# Designing a minibinder against glycosyl transferase family 28

The target is a bacterial protein of glycosyl transferase family 28.

Target sequence: MIFVTVGTQLAFDRLIEAVDVWAGNNPGETVFAQIGPGQYKPKNCTFADFVPPDKANELIRTADLIISHAGMGSILTALKYQKPILVLPRKASLGEHRNEHQLATAKWLGRKPGVFVADEANDIATILSSRSQLKSGDGISEYAQPAFTDRLKDCIDLA

Starting binder: NEEKEELYKAVDVLNKSYEEAIELAIEALEEDDEEEIENLFKSLLEKYGVSKEISDLLIKIMKKAFKADEEDEFLRLFAQFLVGV

Co-folded model of the target and the binder:
């Protein structure tokens, strides 16, 4: 089962439509989408506008793949449950977000194993054509990097 | 130096509260902007008794230490803290 989410606050029809078209060409795949306030209603996916948090967590735990907007919360959730995640960044230039921070989030968090980034909506079908290669990484570490805290301490000493 | 000692204590709080930082990021970040990330760090520090003055100062030191003057660079700092990238 593939879980698709745009979150709950902002529409993301560009993502939902791209996944829906792919699902229509792949009828053996089970897709459930949380579409938020989106106007595009998928034809080849089951969907809900909003999913309660407990149900969202259950969907994530049972999903084989998460497809999402490039929000840090969504990416961290997928990493926490050790699920592969494919993200499409919202673009402020298209009215999808107030700013372009999802591009930066995708850039940096996309370097983590298990995080896959579509630069454009039509990349989604291409990436999904190699779906078996979309594997989870090691998840979230248990500790902050010592190099991070050591560097802070060094800078405090110099101050 | 009391200020340096309080700053070391604040760094210790960030290290000890790492798992909590992940949960807060999941629950609270919407825009992934500098203000939200700063508020996350401050919330963790204040919960464990670090003063507002020390918290603000540590955030300034953190930005300087990682050369995070631009929003993209500050997001990189946060990604390094949270997931090591």

Every structure and binding outcome below is a computer prediction, not a measurement.

## Trial 1

The binder swaps are E23->D, E71->S and V83->D. E23 forms a salt bridge with target K80, E71 grazes target H101, and V83 rests on target L109 and K112.

Predicted binding is essentially unchanged, and the starting design remains the current lead. D23 keeps the bridge, S71 has no stable partner, and D83 gives up the packing, which may therefore be dispensable.

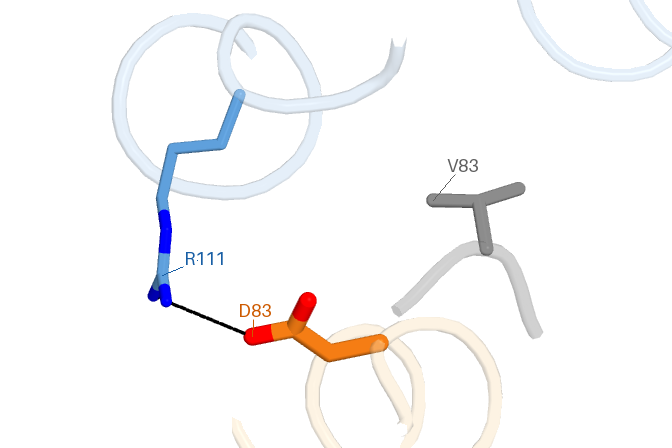
V83->D near target R111, with the old binder overlaid on the new pose; old side chains are gray, new ones orange and target residues blue. The close-ups each come from a single predicted structure, whose polar contacts are dashed; the text follows the consensus of the predictions, so the two can differ.

## Trial 2

This trial combines D32->L, L58->E and L75->Y. The binder's loop residue D32 hydrogen-bonds to target T105 and the M72 backbone, while L58 and L75 meet the target only lightly.

The modelled interaction gets much weaker, and no reliable pose emerges. Leucine cannot make aspartate's side-chain hydrogen bonds, but the new charge at 58 or bulk at 75 could also be responsible.

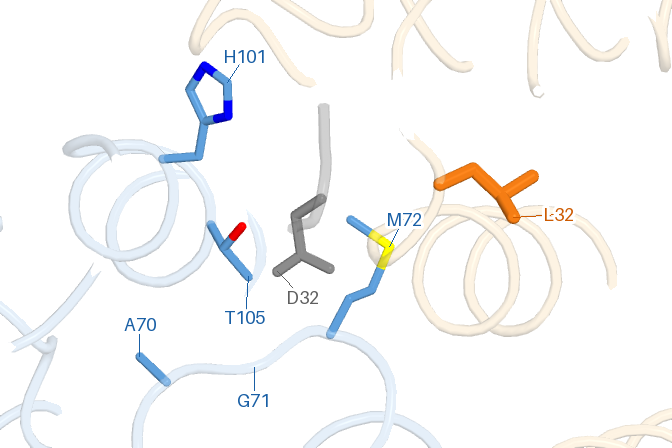
D32->L overlaid on the earlier design's pose, beside target M72, H101 and T105.

## Trial 3

Next come Y8->P, Y18->W and A65->V. On binder helix 1, Y8 lies against target K153 and I156, and Y18 along the target's I140–A144 loop. A65, on helix 3, meets target R151 and C155.

The result is a large predicted loss, with no trustworthy pose. Proline may disrupt helix 1, though its effect cannot be separated from those of the two larger side chains.

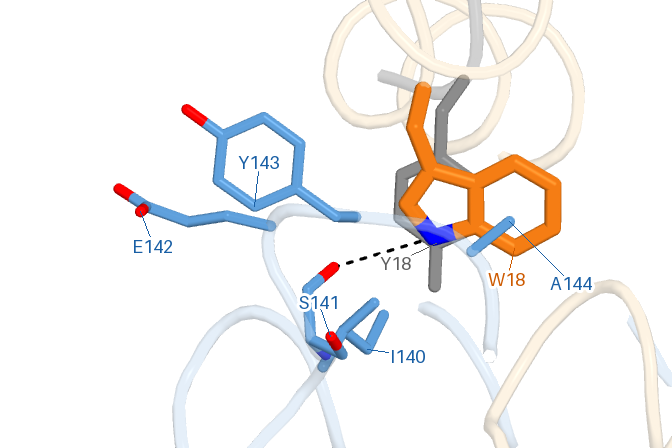
Y18->W beside the target's I140–A144 loop.

## Trial 4

The swaps are Y18->F, L29->A and A65->D. Binder Y18 hydrogen-bonds to target S141, L29 touches target M72, and the A65 backbone bonds to target R151.

This variant underperforms in silico. F18 keeps most of the loop packing but loses the hydrogen bond, a plausible cost of removing the hydroxyl. A29 still reaches M72, and D65 forms a salt bridge with R151, evidently too little to compensate.

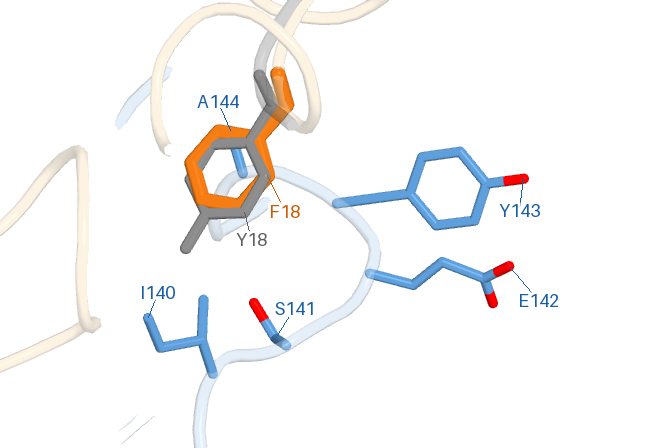
Y18->F with target S141 and its loop neighbours.

## Trial 5

Here the binder receives E19->R and A65->F. E19 has no lasting target contact, while A65 sits against target R151 and C155.

The pair is predicted to strengthen binding and becomes the current lead. R19 hydrogen-bonds to the target's S141 backbone and lies against E142. F65 keeps the C155 contact but loses the bond to R151. Arginine's reach and charge plausibly suit a loop carrying a glutamate, although neither swap is tested alone.

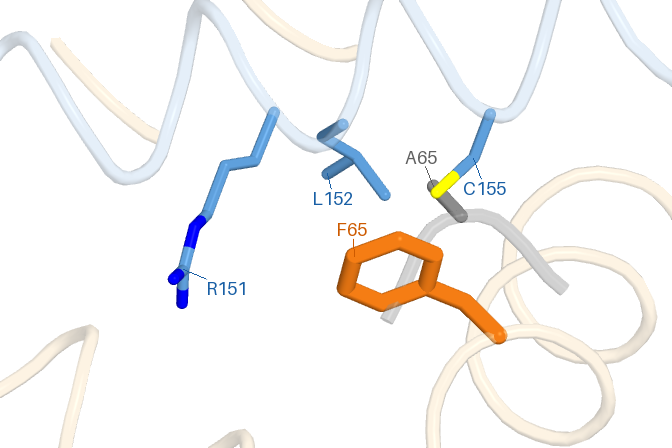
A65->F near target R151, L152 and C155.

## Trial 6

This trial makes E23->M, E71->F and A79->E. Binder E23 pairs with target K80, E71 has no steady partner, and A79 brushes target W108 and L109.

These swaps are expected to hurt considerably. M23 loses the salt bridge, F71 reaches target N99 and H101, and E79 presses against target M72, T105 and W108. Although E79 bonds to T105, placing a charge in this largely nonpolar patch is probably costly.

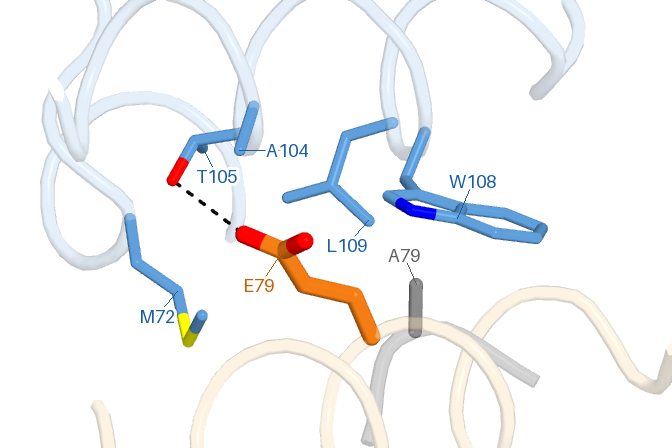
A79->E among target M72, T105, W108 and L109.

## Trial 7

The binder takes Y18->L and A79->P. Y18 spans the target's I140–A144 loop, and A79 sits within helix 4, just reaching target W108 and L109.

Modelled binding weakens sharply. L18 retains only target E142 and Y143, and neighbouring binder R19 loses its hold on the loop. P79 packs against W108 and L109 but may distort its helix, so either swap could explain the loss.

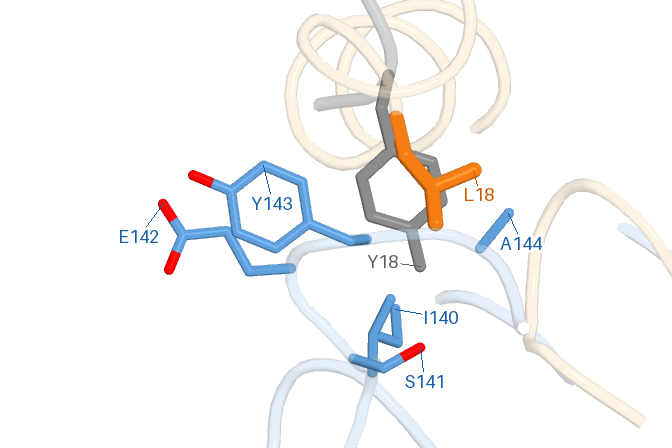
Y18->L against target residues I140–A144.

## Trial 8

Three binder leucines change: L14->V, L58->R and L75->S. L14 grazes target L152, L58 contacts target L152 and I156, and L75 covers target M72, A104 and T105.

A large loss is predicted, and the model finds no dependable pose. Trading leucines for smaller, charged or polar residues may undermine both the greasy interface and the binder's own core.

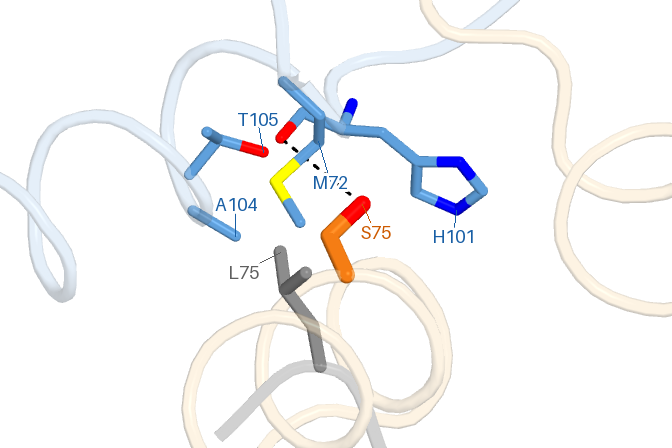
L75->S near target M72, A104 and T105.

## Trial 9

The swaps are K16->Y, Q80->F and F81->Y. Binder K16 has no stable contact, Q80 skims target Q145, and F81 lies on target A144 and F148.

The modelled interaction gets stronger, and all three enter the current lead. F80 now covers target A147 and F148, Y81 keeps its predecessor's partners, and Y16 remains unengaged. Binder N15 also gains a hydrogen bond to the target's A144 backbone. Extra aromatic packing around F148 is a likely contributor.

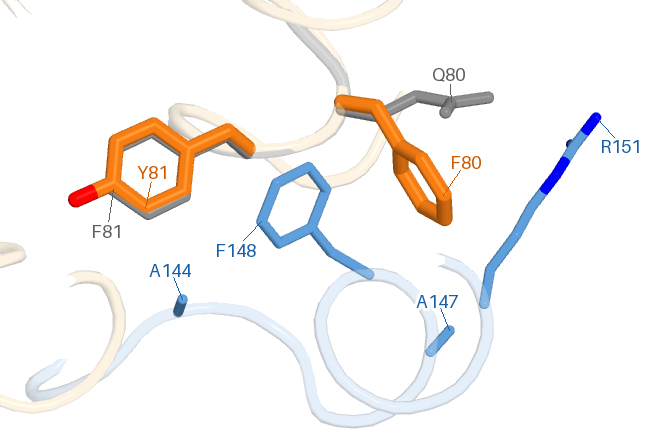
F81->Y and Q80->F beside target A144, A147 and F148.

## Trial 10

Binder helix 1 receives K4->R and D12->E. K4 hydrogen-bonds to the backbone of target D157, and D12 pairs with target K153.

Predicted binding holds level, so neither swap is kept. R4 forms a salt bridge with D157, and E12 preserves the one with K153. Both swaps conserve charge, which may matter more here than exact shape.

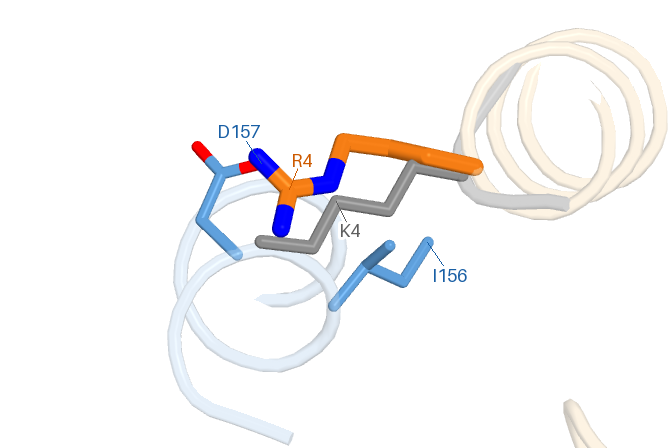
K4->R near target I156 and D157.

## Trial 11

The single swap D33->S alters a binder loop residue that only brushes target H101.

It makes no appreciable difference in silico and is not retained. Serine has the same marginal contact, suggesting that this position does not need its charge.

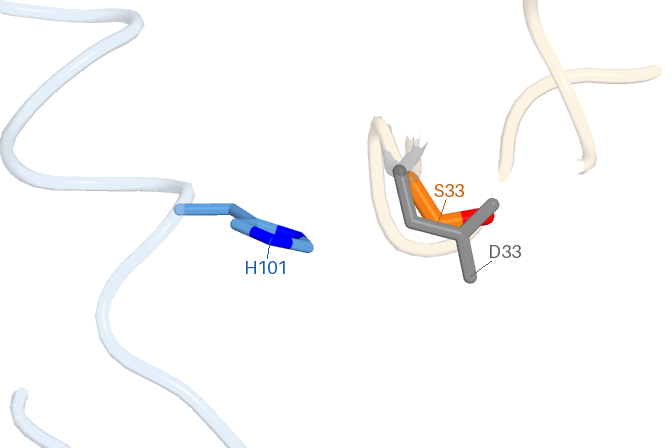
D33->S beside target H101.

## Trial 12

Y81->V is tested alone. The tyrosine, on binder helix 4, rests against target A144 and F148.

The swap is predicted to weaken binding greatly. V81 reaches only F148, and binder Y18 and R19 lose their packing against target I140. A large ring here appears to fill space that valine cannot, and may also support helix 1 against the target loop.

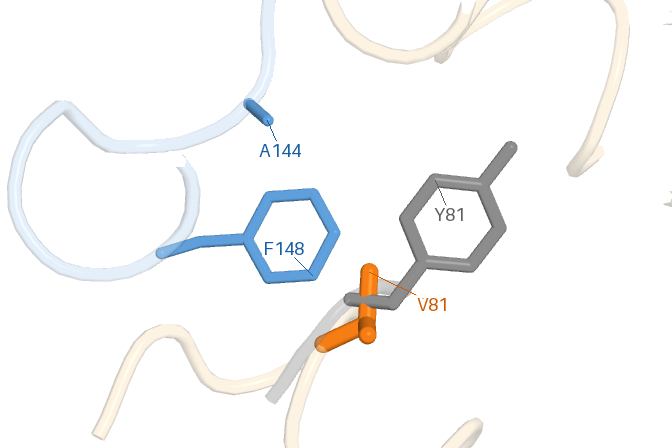
Y81->V with target A144 and F148.

## Trial 13

This trial combines E23->D, I61->V and F65->A. Binder E23 pairs with target K80, I61 contacts target C155, I156 and A159, and F65 covers target C155, L158 and A159.

The set outperforms the current lead in silico and replaces it. D23 keeps the salt bridge and V61 keeps C155 and I156. The restored A65 regains its backbone bond to target R151, while binder F66 returns to target F148. Smaller side chains may let helix 3 settle better, and the predicted gain in trial 5 may owe more to R19 than to F65.

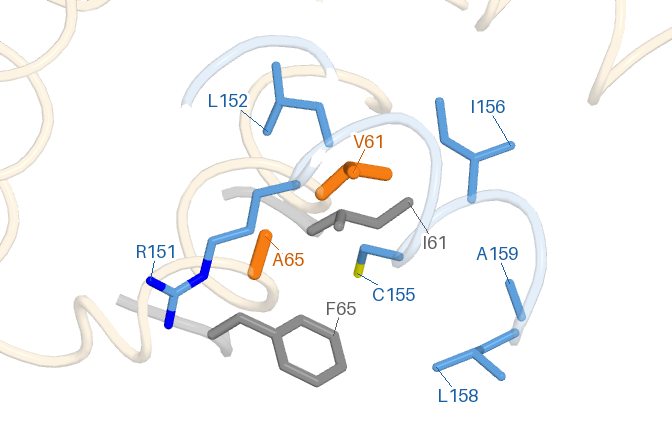
F65->A and I61->V near target R151, C155 and I156.

## Trial 14

The swaps are R19->M, R76->T and V85->A. Binder R19 hydrogen-bonds to the backbones of target I140 and S141. R76 lies on target W108, and V85 on target R111 and K112.

Together they bring a steep predicted loss. M19 keeps only target E142, T76 disengages, and A85 makes just glancing contact. Methionine cannot replace arginine's hydrogen bonds, though the packing lost at the other two sites may also count.

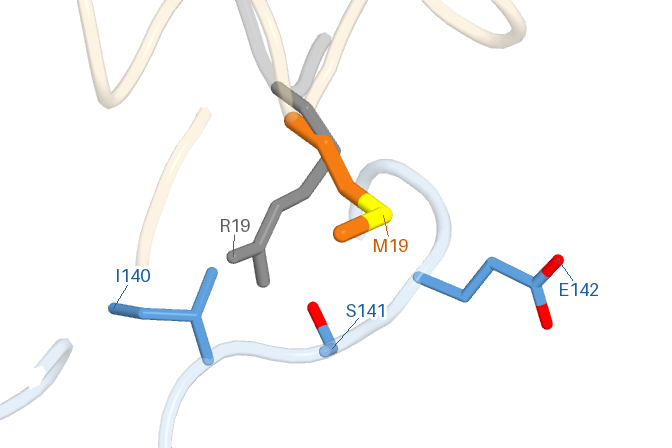
R19->M beside target I140, S141 and E142.

## Trial 15

Next are R19->N, K64->P and F80->Y. Binder R19 grips the target's I140–E142 backbone and side chains, K64 touches target C155, and F80 covers target A147 and F148.

This variant falls far behind in silico. N19 hardly reaches the loop, P64 loses contact, and Y80 retains only F148. Asparagine seems too short to stand in for arginine, and proline may additionally disturb helix 3.

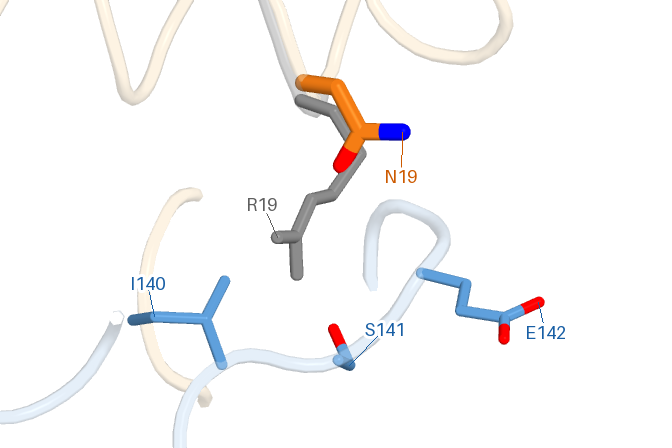
R19->N near target I140, S141 and E142.

## Trial 16

The binder receives D32->E, D33->T and D72->G. D32 hydrogen-bonds to target M72 and T105, D33 grazes target H101, and D72 engages target K107 and W108.

The modelled interaction is about as strong as before, and the current lead stays. E32 preserves both hydrogen bonds, suggesting that either acid serves, and T33 packs against H101. G72 gives up a salt bridge and a hydrogen bond, which are either unimportant or offset by the other swaps.

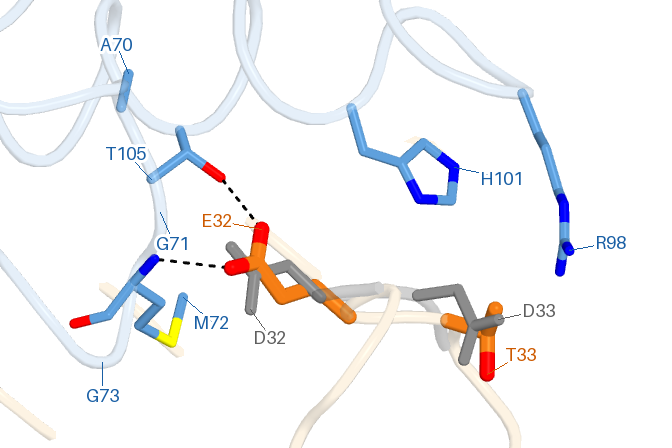
D32->E and D33->T near target M72, H101 and T105.

## Trial 17

The lone swap is E71->H, on binder helix 4. In the current lead, E71 touches and hydrogen-bonds to target H101.

Histidine is expected to help, and this design becomes the current lead. H71 packs against H101 without the hydrogen bond, while binder L75 gains contact with target A104 and T105. The ring may seat this part of the helix more snugly.

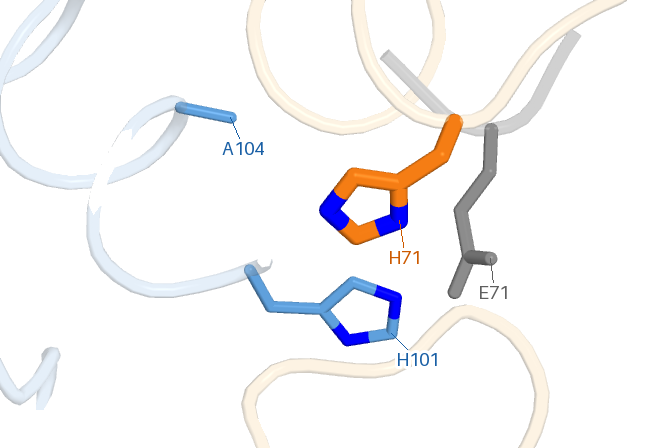
E71->H beside target H101 and A104.

## Trial 18

The swaps are V11->I, D32->N and M62->I. Binder V11 sits against target T149, L152 and K153, D32 bonds to target T105 and the M72 backbone, and M62 touches target L152.

The combination is predicted to weaken binding and is set aside. Both isoleucines keep the earlier contacts, but N32 loses both hydrogen bonds. Since glutamate preserved them in trial 16, this site probably prefers a carboxylate.

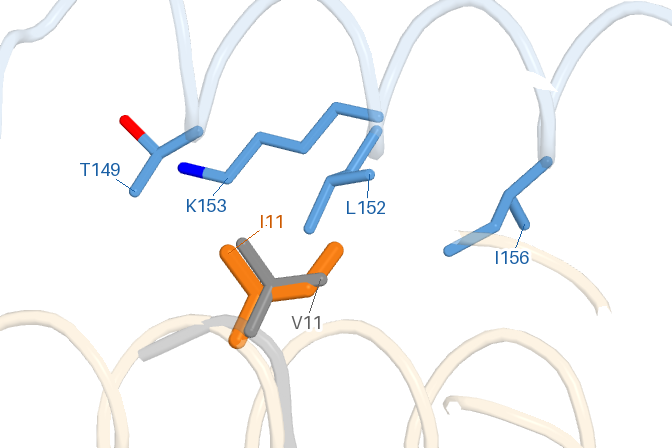
V11->I among target T149, L152, K153 and I156.

## What the predictions favor

The best design is that of trial 17, which far outperforms the start in silico. It carries K16->Y, E19->R, E23->D, I61->V, E71->H, Q80->F and F81->Y.

Final binder: NEEKEELYKAVDVLNYSYREAIDLAIEALEEDDEEEIENLFKSLLEKYGVSKEISDLLIKVMKKAFKADEHDEFLRLFAFYLVGV

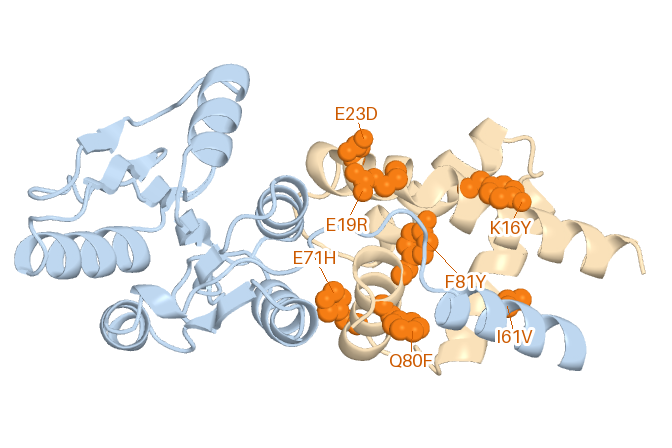
The final complex, with the target pale blue, the binder pale orange and side chains that differ from the start as orange spheres.

Along the target's I140–A144 loop, the predictions favor binder Y18, with both ring and hydroxyl, and a long hydrogen-bond donor in R19. Around target F148 they favor aromatic residues at binder positions 80 and 81. The target helix bearing L152, C155 and I156 suits compact nonpolar residues such as binder V11, V61 and A65.

Across the interface, the models favor an acid at binder position 32 for target M72 and T105, another at 23 for target K80, and histidine at 71 against target H101. Binder L75 and A79 keep the neighbouring patch nonpolar. Binder positions 4, 12, 33, 72 and 83 appear more forgiving.

The predictions argue against prolines within helices, charges at binder positions 58 and 79, and loss of the ring at 81 or the hydrogen bonds at 18, 19 and 32. Only the swaps at 33, 71 and 81 were tested singly, so the other preferences are inferred from combined changes and modelled contacts.